The binder, an antibody Fv, covers a surface made of two strands, the loop between them and neighbouring helices on an archaeal ArnR1-like winged helix-turn-helix domain-containing protein.

Target: MQQRDRIYLVKDVLTRLVEQGELNQSTLVLYCRLNLTKHKEILDEMERNDFITKDESFNGKKLIITYNITENGIKFYKEILEPYEKFFPRKKIQE

Starting design: VH: EVKLEESGGGLVQPGGSMKLSCAASGFLSRFKYMDWVRQSPEKGLEWVAEIEKKPNGVAIHYAESVKGRFTVSRDDSKSSVYLQMNSLRAEDTGIYYCSGQVLYYWGQGTLVTVSA VL: QVVLTQSPGIMSASPGEKVTITCSASSSIDELYWFQQKPGTSPKLWIYSTYNTASGVPARFRGSGSGTSYSLTISRMEAEDAATYYCQQLKDNLYTFGGGTKLEIK

Predicted complex (target, then binder):
């Protein structure tokens, strides 16, 4: 179907933050093809586990979220997620 | 920490006037948008007015139900926002809240009762 | 102006029960806000920009929706969640609130 396994969703998020530095929520959603109805929980869990942080700031009347990767997030990406996908590559079906 | 405290409410007769104050902790100049919202059992939550800080003054908006009768103002030197209410009606009765940054920060509210 | 209609007006839930509160808009809006209010206190921002919990809001709360249909979900009801919840929108600087949903604990 169109669902991406959780481990690959997490890796996609961390990959973009490693490549781009900080990203606002809208851009992260676009780049990682997230659905906030389904995937906001995953972002929240990544924050709770100290893989990413979020900062809030006002842009006009809107409160904007910006995400950053932590040192723990970088370690998890490089030591766990990259080796995992090398051994268990995802299917070449985009979600 | 941001704290907002409303004052000036009380009992007033229909047709009367009342001025509410909202004191902000720290510098009010940190808040571009300050709003007044009221609450009654009959109407629930109802936005009343907004004052936006601009480089050369303010931009002000009112709900249609209060336009022409209410005037919002701010004084950054006193860290305060004001709501002047004239020609008060029974339907203006409610708890009036001051809020900052488009309803992100709220005070405790002050009760306004318009009754003969 | 956009009219927000909340459903239900009042509901009860037992501890641990999943709770869903809905908010329907009379016309399409870009995003929705939720506020929690307990008796004798002012409203508190609870969910902003449809999906994001405000600071201090427990992880069991989730917001969702688009267009004219929005919801607030509590995955497992807790006693402190008993409160009135209001939805709010600000399209074209015309701020409107829903009528509220009173959530009680059984």
């Amino acid at each position: 179907m169109q669902q991406r396994d959780r481990i690959y969703l997490v890796k996609d998020v961390l990959t973009r933050l490693v490549e781009q530095g900080e990203l606002n929520q809208s851009t992260l959603v676009l780049y990682c093809r997230l659905n906030l109805t389904k995937h906001k929980e995953i972002l929240d869990e990544m924050e709770r586990n100290d893989f990413i942080t979020k900062d809030e700031s006002f842009n006009g009347k809107k409160l904007i979220i910006t995400y950053n990767i932590t040192e723990n997030g970088i370690k998890f990406y490089k030591e766990i997620l990259e080796p995992y996908e090398k051994f268990f590559p995802r299917k070449k079906i985009q979600e | 920490e941001v704290k907002l405290e409303e004052s000036g409410g009380g009992l007033v007769q229909p047709g009367g006037s009342m001025k509410l104050s909202c004191a902000a902790s720290g510098f009010l100049s940190r808040f571009k948008y300050m709003d007044w919202v009221r609450q009654s059992p009959e109407k629930g939550l109802e936005w009343v007015a907004e004052i936006e800080k601009k480089p050369n003054g303010v931009a002000i908006h009112y709900a249609e139900s209060v336009k022409g009768r209410f005037t919002v103002s701010r004084d950054d030197s006193k860290s305060s926002v004001y709501l002047q209410m004239n020609s008060l009606r029974a339907e203006d009765t409610g708890i009036y809240y001051c809020s900052g940054q488009v309803l992100y920060y709220w005070g405790q509210g002050t009760l306004v009762t318009v009754s003969a | 102006q956009v009219v927000l209609t909340q459903s239900p007006g009042i509901m009860s839930a037992s501890p641990g029960e999943k709770v869903t509160i809905t908010c329907s808009a009379s016309s399409s809006i870009d995003e929705l806000y939720w506020f929690q209010q307990k008796p004798g206190t002012s409203p508190k921002l609870w969910i902003y920009s449809t999906y994001n919990t405000a600071s201090g809001v427990p992880a069991r709360f989730r917001g969702s929706g688009s267009g004219t249909s929005y919801s607030l979900t509590i995955s497992r009801m807790e006693a402190e969640d008993a409160a009135t919840y209001y939805c709010q929108q600000l399209k074209d600087n015309l701020y409107t609130f829903g009528g509220g949903t009173k959530l009680e604990i059984k």

Binder residues carry a VH or VL label and are numbered sequentially along each chain; all others belong to the target. Initially, VH Tyr33, Glu50 and Val102 and VL Asn93 and Tyr95 surround the loop's Lys61. VH Tyr104 and VL Tyr48 cover the strands around Phe58, Leu63 and Ile65, while VL Tyr51 and Asn52 reach helical Leu36 and Gln25.

Every structure and effect on binding here is a computational prediction, not a measurement. Each design is built on and compared with the baseline, the best so far.

Where does VH Q101E stand relative to the baseline in predicted binding?

Result: About level, so the baseline stays. Glutamate rests against Phe58 as glutamine did, although VH Tyr33 loses touch with Gly60. The side chains have similar shapes, which may matter more here than charge.

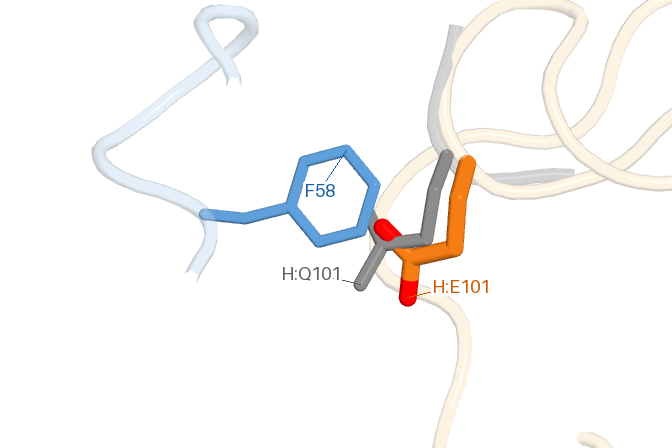
VH Q101E beside target Phe58, with the old side chain gray, the new one orange and target residues blue. Dashes in these pictures mark polar contacts in a single prediction; the text follows the consensus of the predictions, so the two can differ.

Assume VH V102P + VL Y51F is introduced. Is binding predicted to drop?

Result: No, it is predicted to rise, and both substitutions enter the baseline. In CDR-H3, proline keeps valine's contact with Lys61, and VH Tyr104 gains a hydrogen bond to the Leu63 backbone. In CDR-L2, phenylalanine meets Leu36 as tyrosine did. Proline may stiffen its loop, and a nonpolar ring suits leucine, but their contributions cannot be separated.

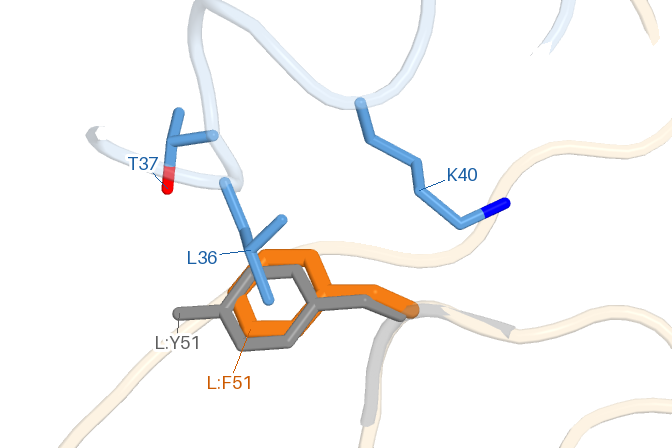
VL Y51F with target Leu36, Thr37 and Lys40.

How would you describe the impact of VH Y33D + VH Y104L on binding?

Result: Strongly negative, by prediction. VH Tyr33 lay against Gly60 and Lys61, while VH Tyr104 covered Phe58 and Leu63 and bonded to the latter's backbone. The variant cannot be placed reliably, so its contacts are unknown. Losing broad aromatic surfaces is a plausible cause.

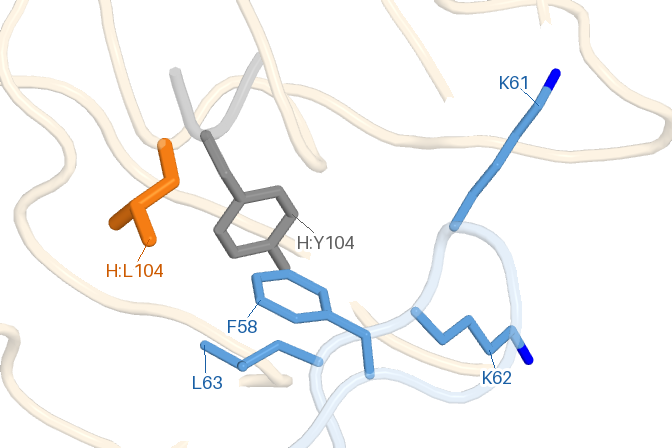
VH Y104L with target Phe58, Lys61, Lys62 and Leu63.

Is VH Q101L + VL Y48I positive, negative or null for predicted affinity?

Result: Negative by a wide margin, with no dependable model of the complex. VH Gln101 touched Phe58. VL Tyr48, a framework residue, hydrogen-bonded to Glu56 while lying against Leu63 and Ile65. Isoleucine is hydrophobic but cannot supply that bond, which may account for part of the loss.

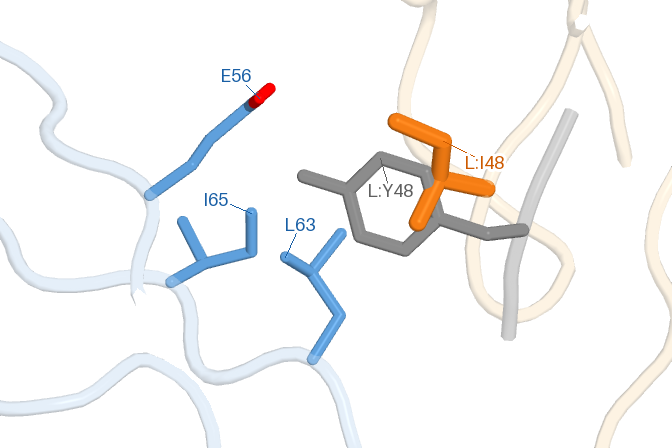
VL Y48I with target Glu56, Leu63 and Ile65.

What is the verdict on VL S49G?

Result: Neutral, with predicted binding about unchanged and the baseline retained. This CDR-L2 serine only grazed Leu63, and glycine makes no lasting contact, so the serine side chain appears to contribute little.

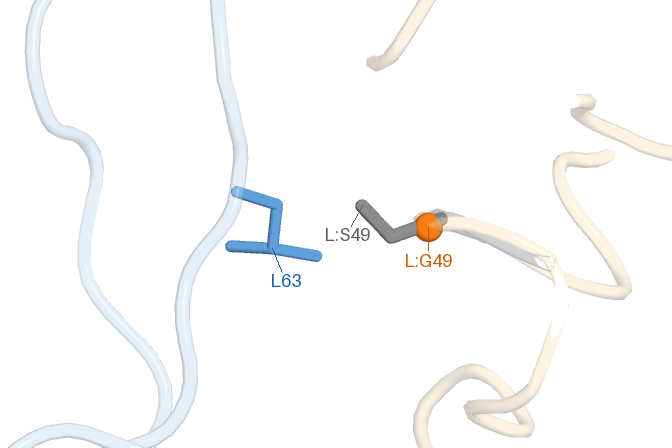
VL S49G near target Leu63.

Following VL F51L + VL N52S, how does the binder compare with the baseline?

Result: It is predicted to bind far worse. VL Phe51 met Leu36, and VL Asn52 hydrogen-bonded to Gln25 while touching Ile65. Both replacements are smaller and may fall short of these partners, though the complex is too uncertain to show it.

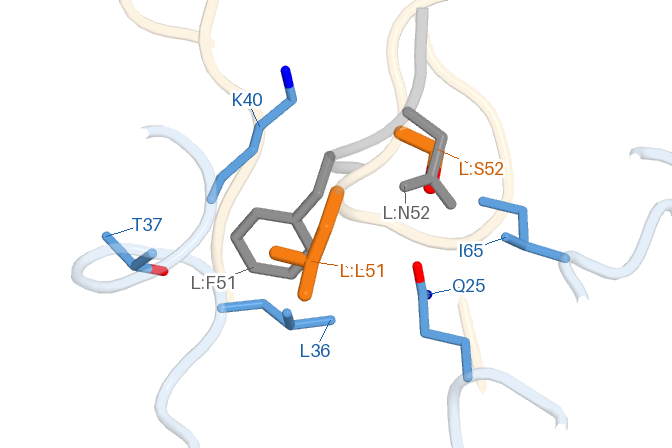
VL F51L + VL N52S with target Gln25, Leu36, Thr37, Lys40 and Ile65.

Where does VH Y33S + VL E31K stand against the baseline?

Result: Far behind in predicted binding, with no reliable placement. Serine removes the ring that lay against Gly60 and Lys61. In CDR-L1, VL Glu31 formed a salt bridge with Lys62, and lysine would turn that attraction into repulsion. Either change could be responsible.

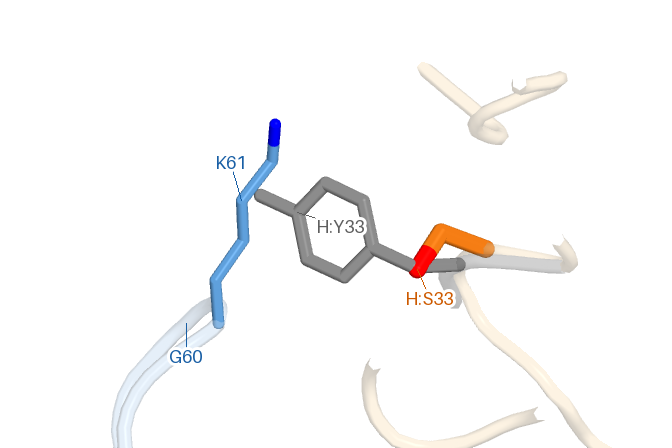
VH Y33S laid onto the earlier design's pose, with target Gly60 and Lys61.

Suppose VH Q101F + VL Y48K + VL F51I is introduced. Is binding predicted to drop?

Result: Yes, and the binder shifts on the target. VH Phe101 adds Lys61 to the existing Phe58 contact, and VL Ile51 touches Lys40 as well as Leu36. VL Lys48 forms a salt bridge with Glu56 but gives up tyrosine's contacts with Leu63 and Ile65. VH Pro102 moves from Lys61 to Phe58, and VH Tyr104 loses Leu63, which VL Ser49 now touches. The new contacts seem not to repay the lost aromatic cover on the strand.

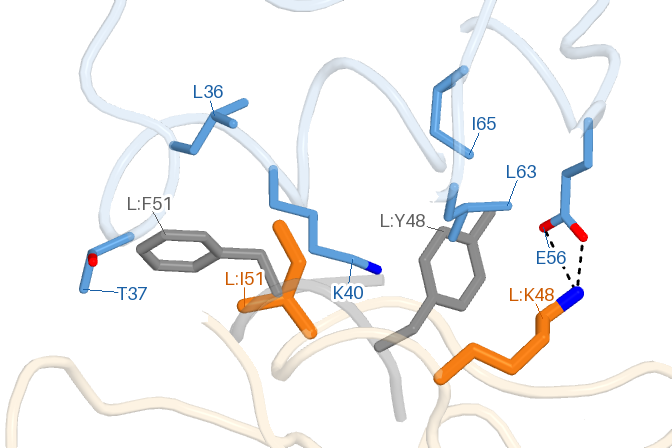
VL Y48K + VL F51I with target Leu36, Lys40, Glu56, Leu63 and Ile65.

What impact does VL N52Q have on binding?

Result: Negative, most likely. The longer amide keeps asparagine's contacts with Gln25 and Ile65 and adds hydrogen bonds to Lys54 and Tyr67. VL Tyr48 reaches Ile64, and VL Ser49 bonds to Gln25 and the Leu63 backbone, while VH Tyr104 loses its own bond to that backbone. These contacts do not readily explain the decline: more hydrogen bonds need not mean a better design.

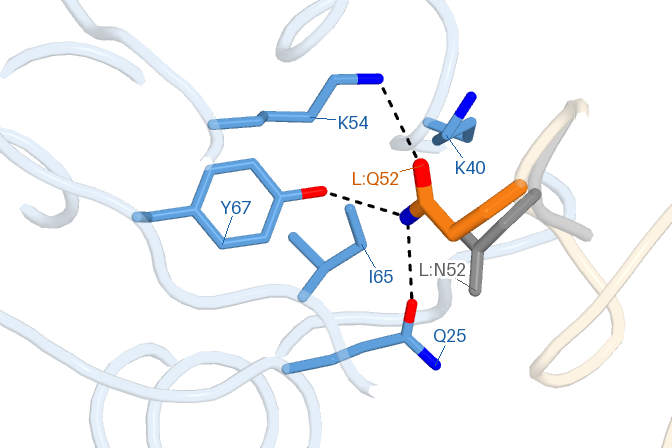
VL N52Q with target Gln25, Lys54, Ile65 and Tyr67.

How would you rate VH Y33W + VL S49R + VL T53Q for affinity?

Result: Positive, by prediction, and all three join the baseline. Tryptophan offers Gly60 and Lys61 a larger ring than tyrosine did. VL Arg49 replaces a glancing contact with a hydrogen bond to the Leu63 backbone and lies against Lys62, despite their like charges. VL Gln53 hydrogen-bonds to Lys40, whereas threonine only brushed Lys54 and Glu56. VH Gln101 also gains a bond to the Gly60 backbone, while VL Tyr48 loses its close packing with Glu56 but keeps the hydrogen bond. Longer reach may help, though the credit belongs to the set.

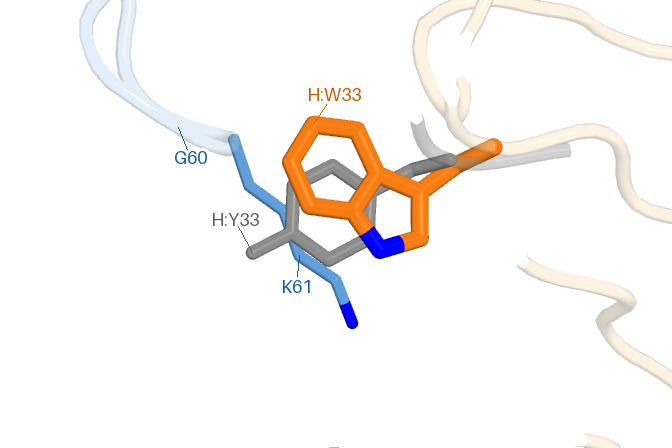
VH Y33W with target Gly60 and Lys61.

What is the verdict on VH P102Q?

Result: Very unfavourable, with much weaker predicted binding and no trustworthy pose. Proline sat against Lys61, as valine did before it. This substitution acts alone, suggesting that the site prefers a compact nonpolar residue to a flexible polar one.

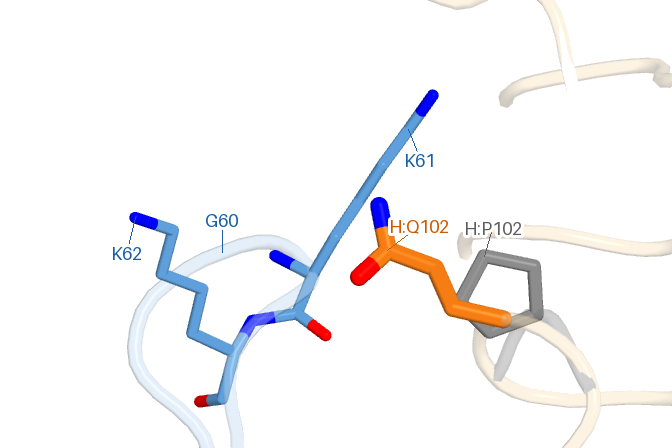
VH P102Q laid onto the earlier design's pose, with target Gly60, Lys61 and Lys62.

After VL F51L + VL Y95F, how does the binder compare with the baseline?

Result: Its predicted binding is far worse, and its placement unresolved. Leucine removes the ring beside Leu36. In CDR-L3, phenylalanine keeps the ring of VL Tyr95 but lacks the hydroxyl that hydrogen-bonded to Lys61. Either loss may matter.

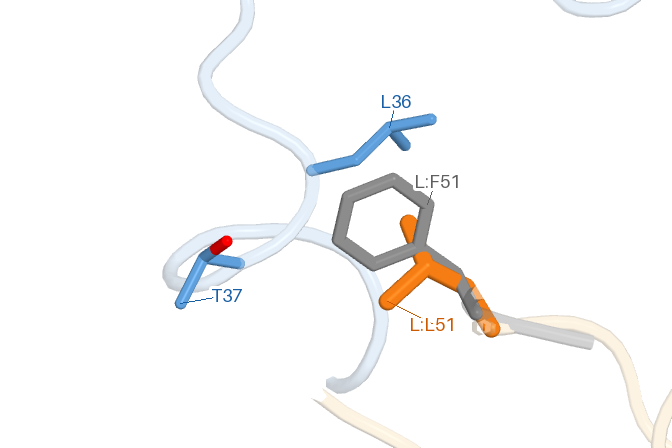
VL F51L with target Leu36 and Thr37.

Where does VL Y95Q stand relative to the baseline?

Result: Far behind, according to the prediction, and without a credible pose. Glutamine can form hydrogen bonds, yet does not stand in for tyrosine at Lys61. The rigid ring probably matters for holding a polar group in the right place.

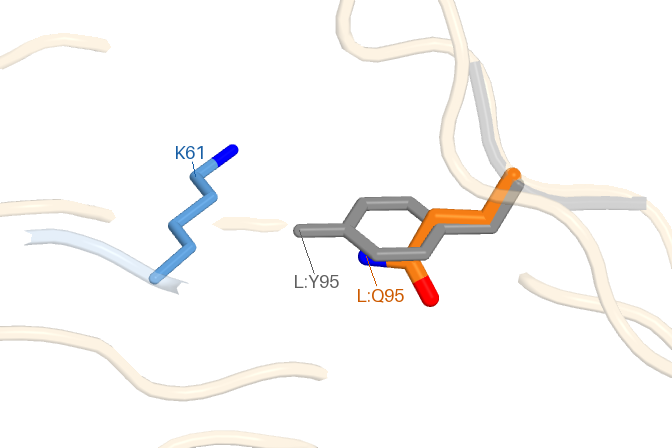
VL Y95Q laid onto the earlier design's pose, with target Lys61.

Assume VH R30E is introduced. Is binding predicted to drop?

Result: No, it is predicted to rise, and this becomes the baseline. Neither residue at this CDR-H1 position makes lasting contact with the target. The only new contact lies elsewhere, between VL Ser64 and Thr37, so direct contacts do not explain the gain. Reversing the charge might ease the approach to the lysine-rich loop.

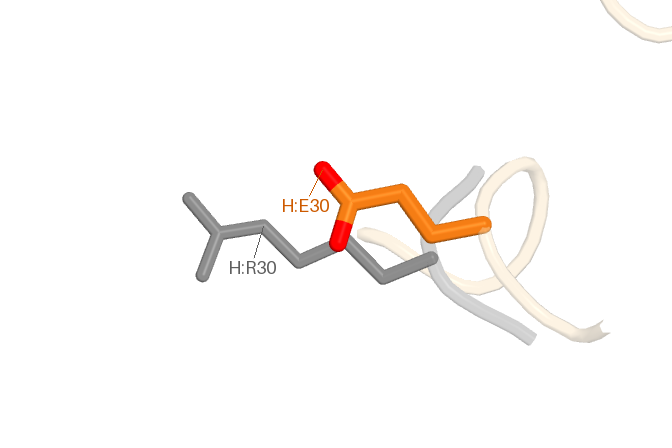
VH R30E, with no target residue close enough to be drawn.

How would you describe the impact of VL F51Y + VL N52M + VL Y95L?

Result: Strongly negative for predicted binding, leaving no dependable complex. Tyrosine at VL 51 met Leu36 in the starting design, so it is the less likely culprit. Methionine and leucine lack the polar groups with which VL Asn52 bonded to Gln25 and VL Tyr95 to Lys61.

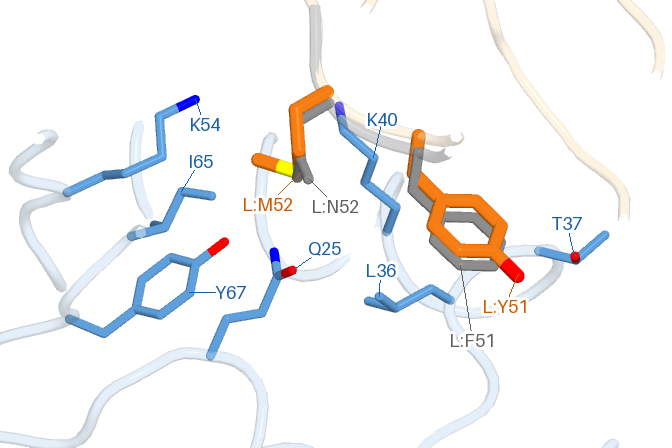
VL N52M + VL F51Y with target Gln25, Leu36, Lys40 and Ile65.

Is VH P102V + VL Y48P + VL Y95V positive, negative or null for affinity?

Result: Predicted to be sharply negative, with the pose undetermined. Valine at VH 102 restores an earlier partner for Lys61. The other substitutions look more disruptive: they remove VL Tyr48's hold on Glu56, Leu63 and Ile65 and VL Tyr95's bond to Lys61. Proline could also distort the framework.

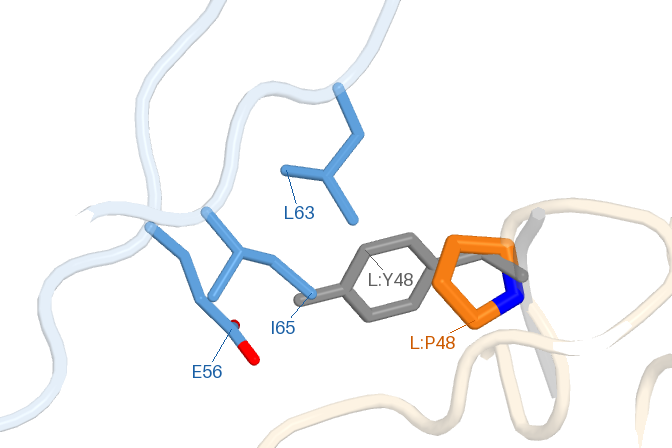
VL Y48P with target Glu56, Leu63 and Ile65.

What is the verdict on VH Q101D + VH P102E + VH Y104W?

Result: Highly unfavourable for predicted binding, with no reliable placement. The original CDR-H3 residues met Phe58, the Gly60 backbone, Lys61 and Leu63. Aspartate is shorter than glutamine, glutamate puts a flexible charge in proline's place, and tryptophan may crowd the strands. Their effects cannot be separated.

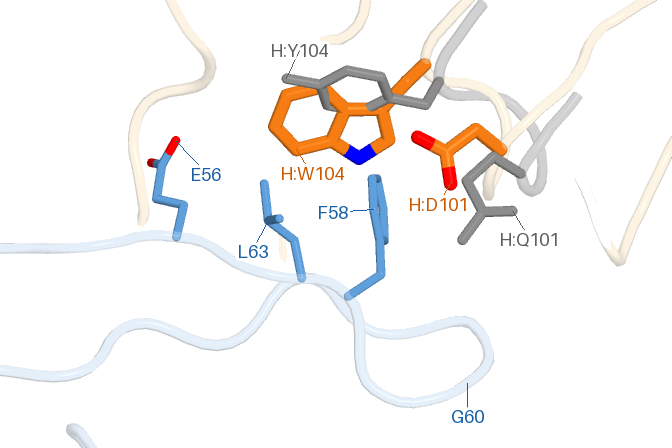
VH Q101D + VH Y104W laid onto the earlier design's pose, with target Glu56, Phe58, Gly60 and Leu63.

The best design overall carries VH R30E + VH Y33W + VH V102P + VL S49R + VL Y51F + VL T53Q. It is predicted to bind far better than the start, with moderate confidence in its interface.

Final design: VH: EVKLEESGGGLVQPGGSMKLSCAASGFLSEFKWMDWVRQSPEKGLEWVAEIEKKPNGVAIHYAESVKGRFTVSRDDSKSSVYLQMNSLRAEDTGIYYCSGQPLYYWGQGTLVTVSA VL: QVVLTQSPGIMSASPGEKVTITCSASSSIDELYWFQQKPGTSPKLWIYRTFNQASGVPARFRGSGSGTSYSLTISRMEAEDAATYYCQQLKDNLYTFGGGTKLEIK

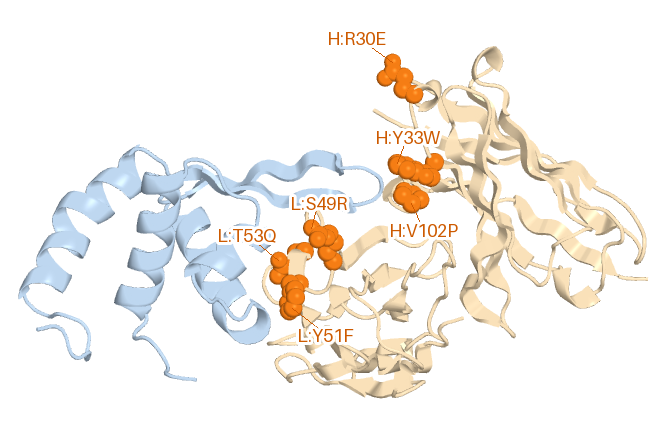
The final complex, with the target pale blue, the binder pale orange and side chains that differ from the start as orange spheres.

The predictions favour enclosing Lys61 with an aromatic ring at VH 33, a compact nonpolar residue at VH 102 and tyrosine at VL 95. VH Glu50 and VL Asn93 add a salt bridge and a hydrogen bond, though neither is tested by substitution. Acidic VL Glu31 complements Lys62, and glutamate is preferred to arginine at VH 30, outside the contact surface.

On the strands, they favour tyrosines at VH 104 and VL 48, covering Phe58, Leu63 and Ile65 and bonding to Glu56, with glutamine at VH 101 beside Phe58. Toward the helices, they favour phenylalanine at VL 51 against Leu36 and asparagine at VL 52 for Gln25. VL Arg49 and Gln53 extend the interface to Lys62 and Lys40, but are supported only together with VH Trp33.

The clearest things to avoid, each predicted to weaken binding on its own, are glutamine at VH 102, VL 95 or VL 52. Designs that trade interface aromatic rings for smaller or nonaromatic side chains also consistently fare worse, although most carry other substitutions too.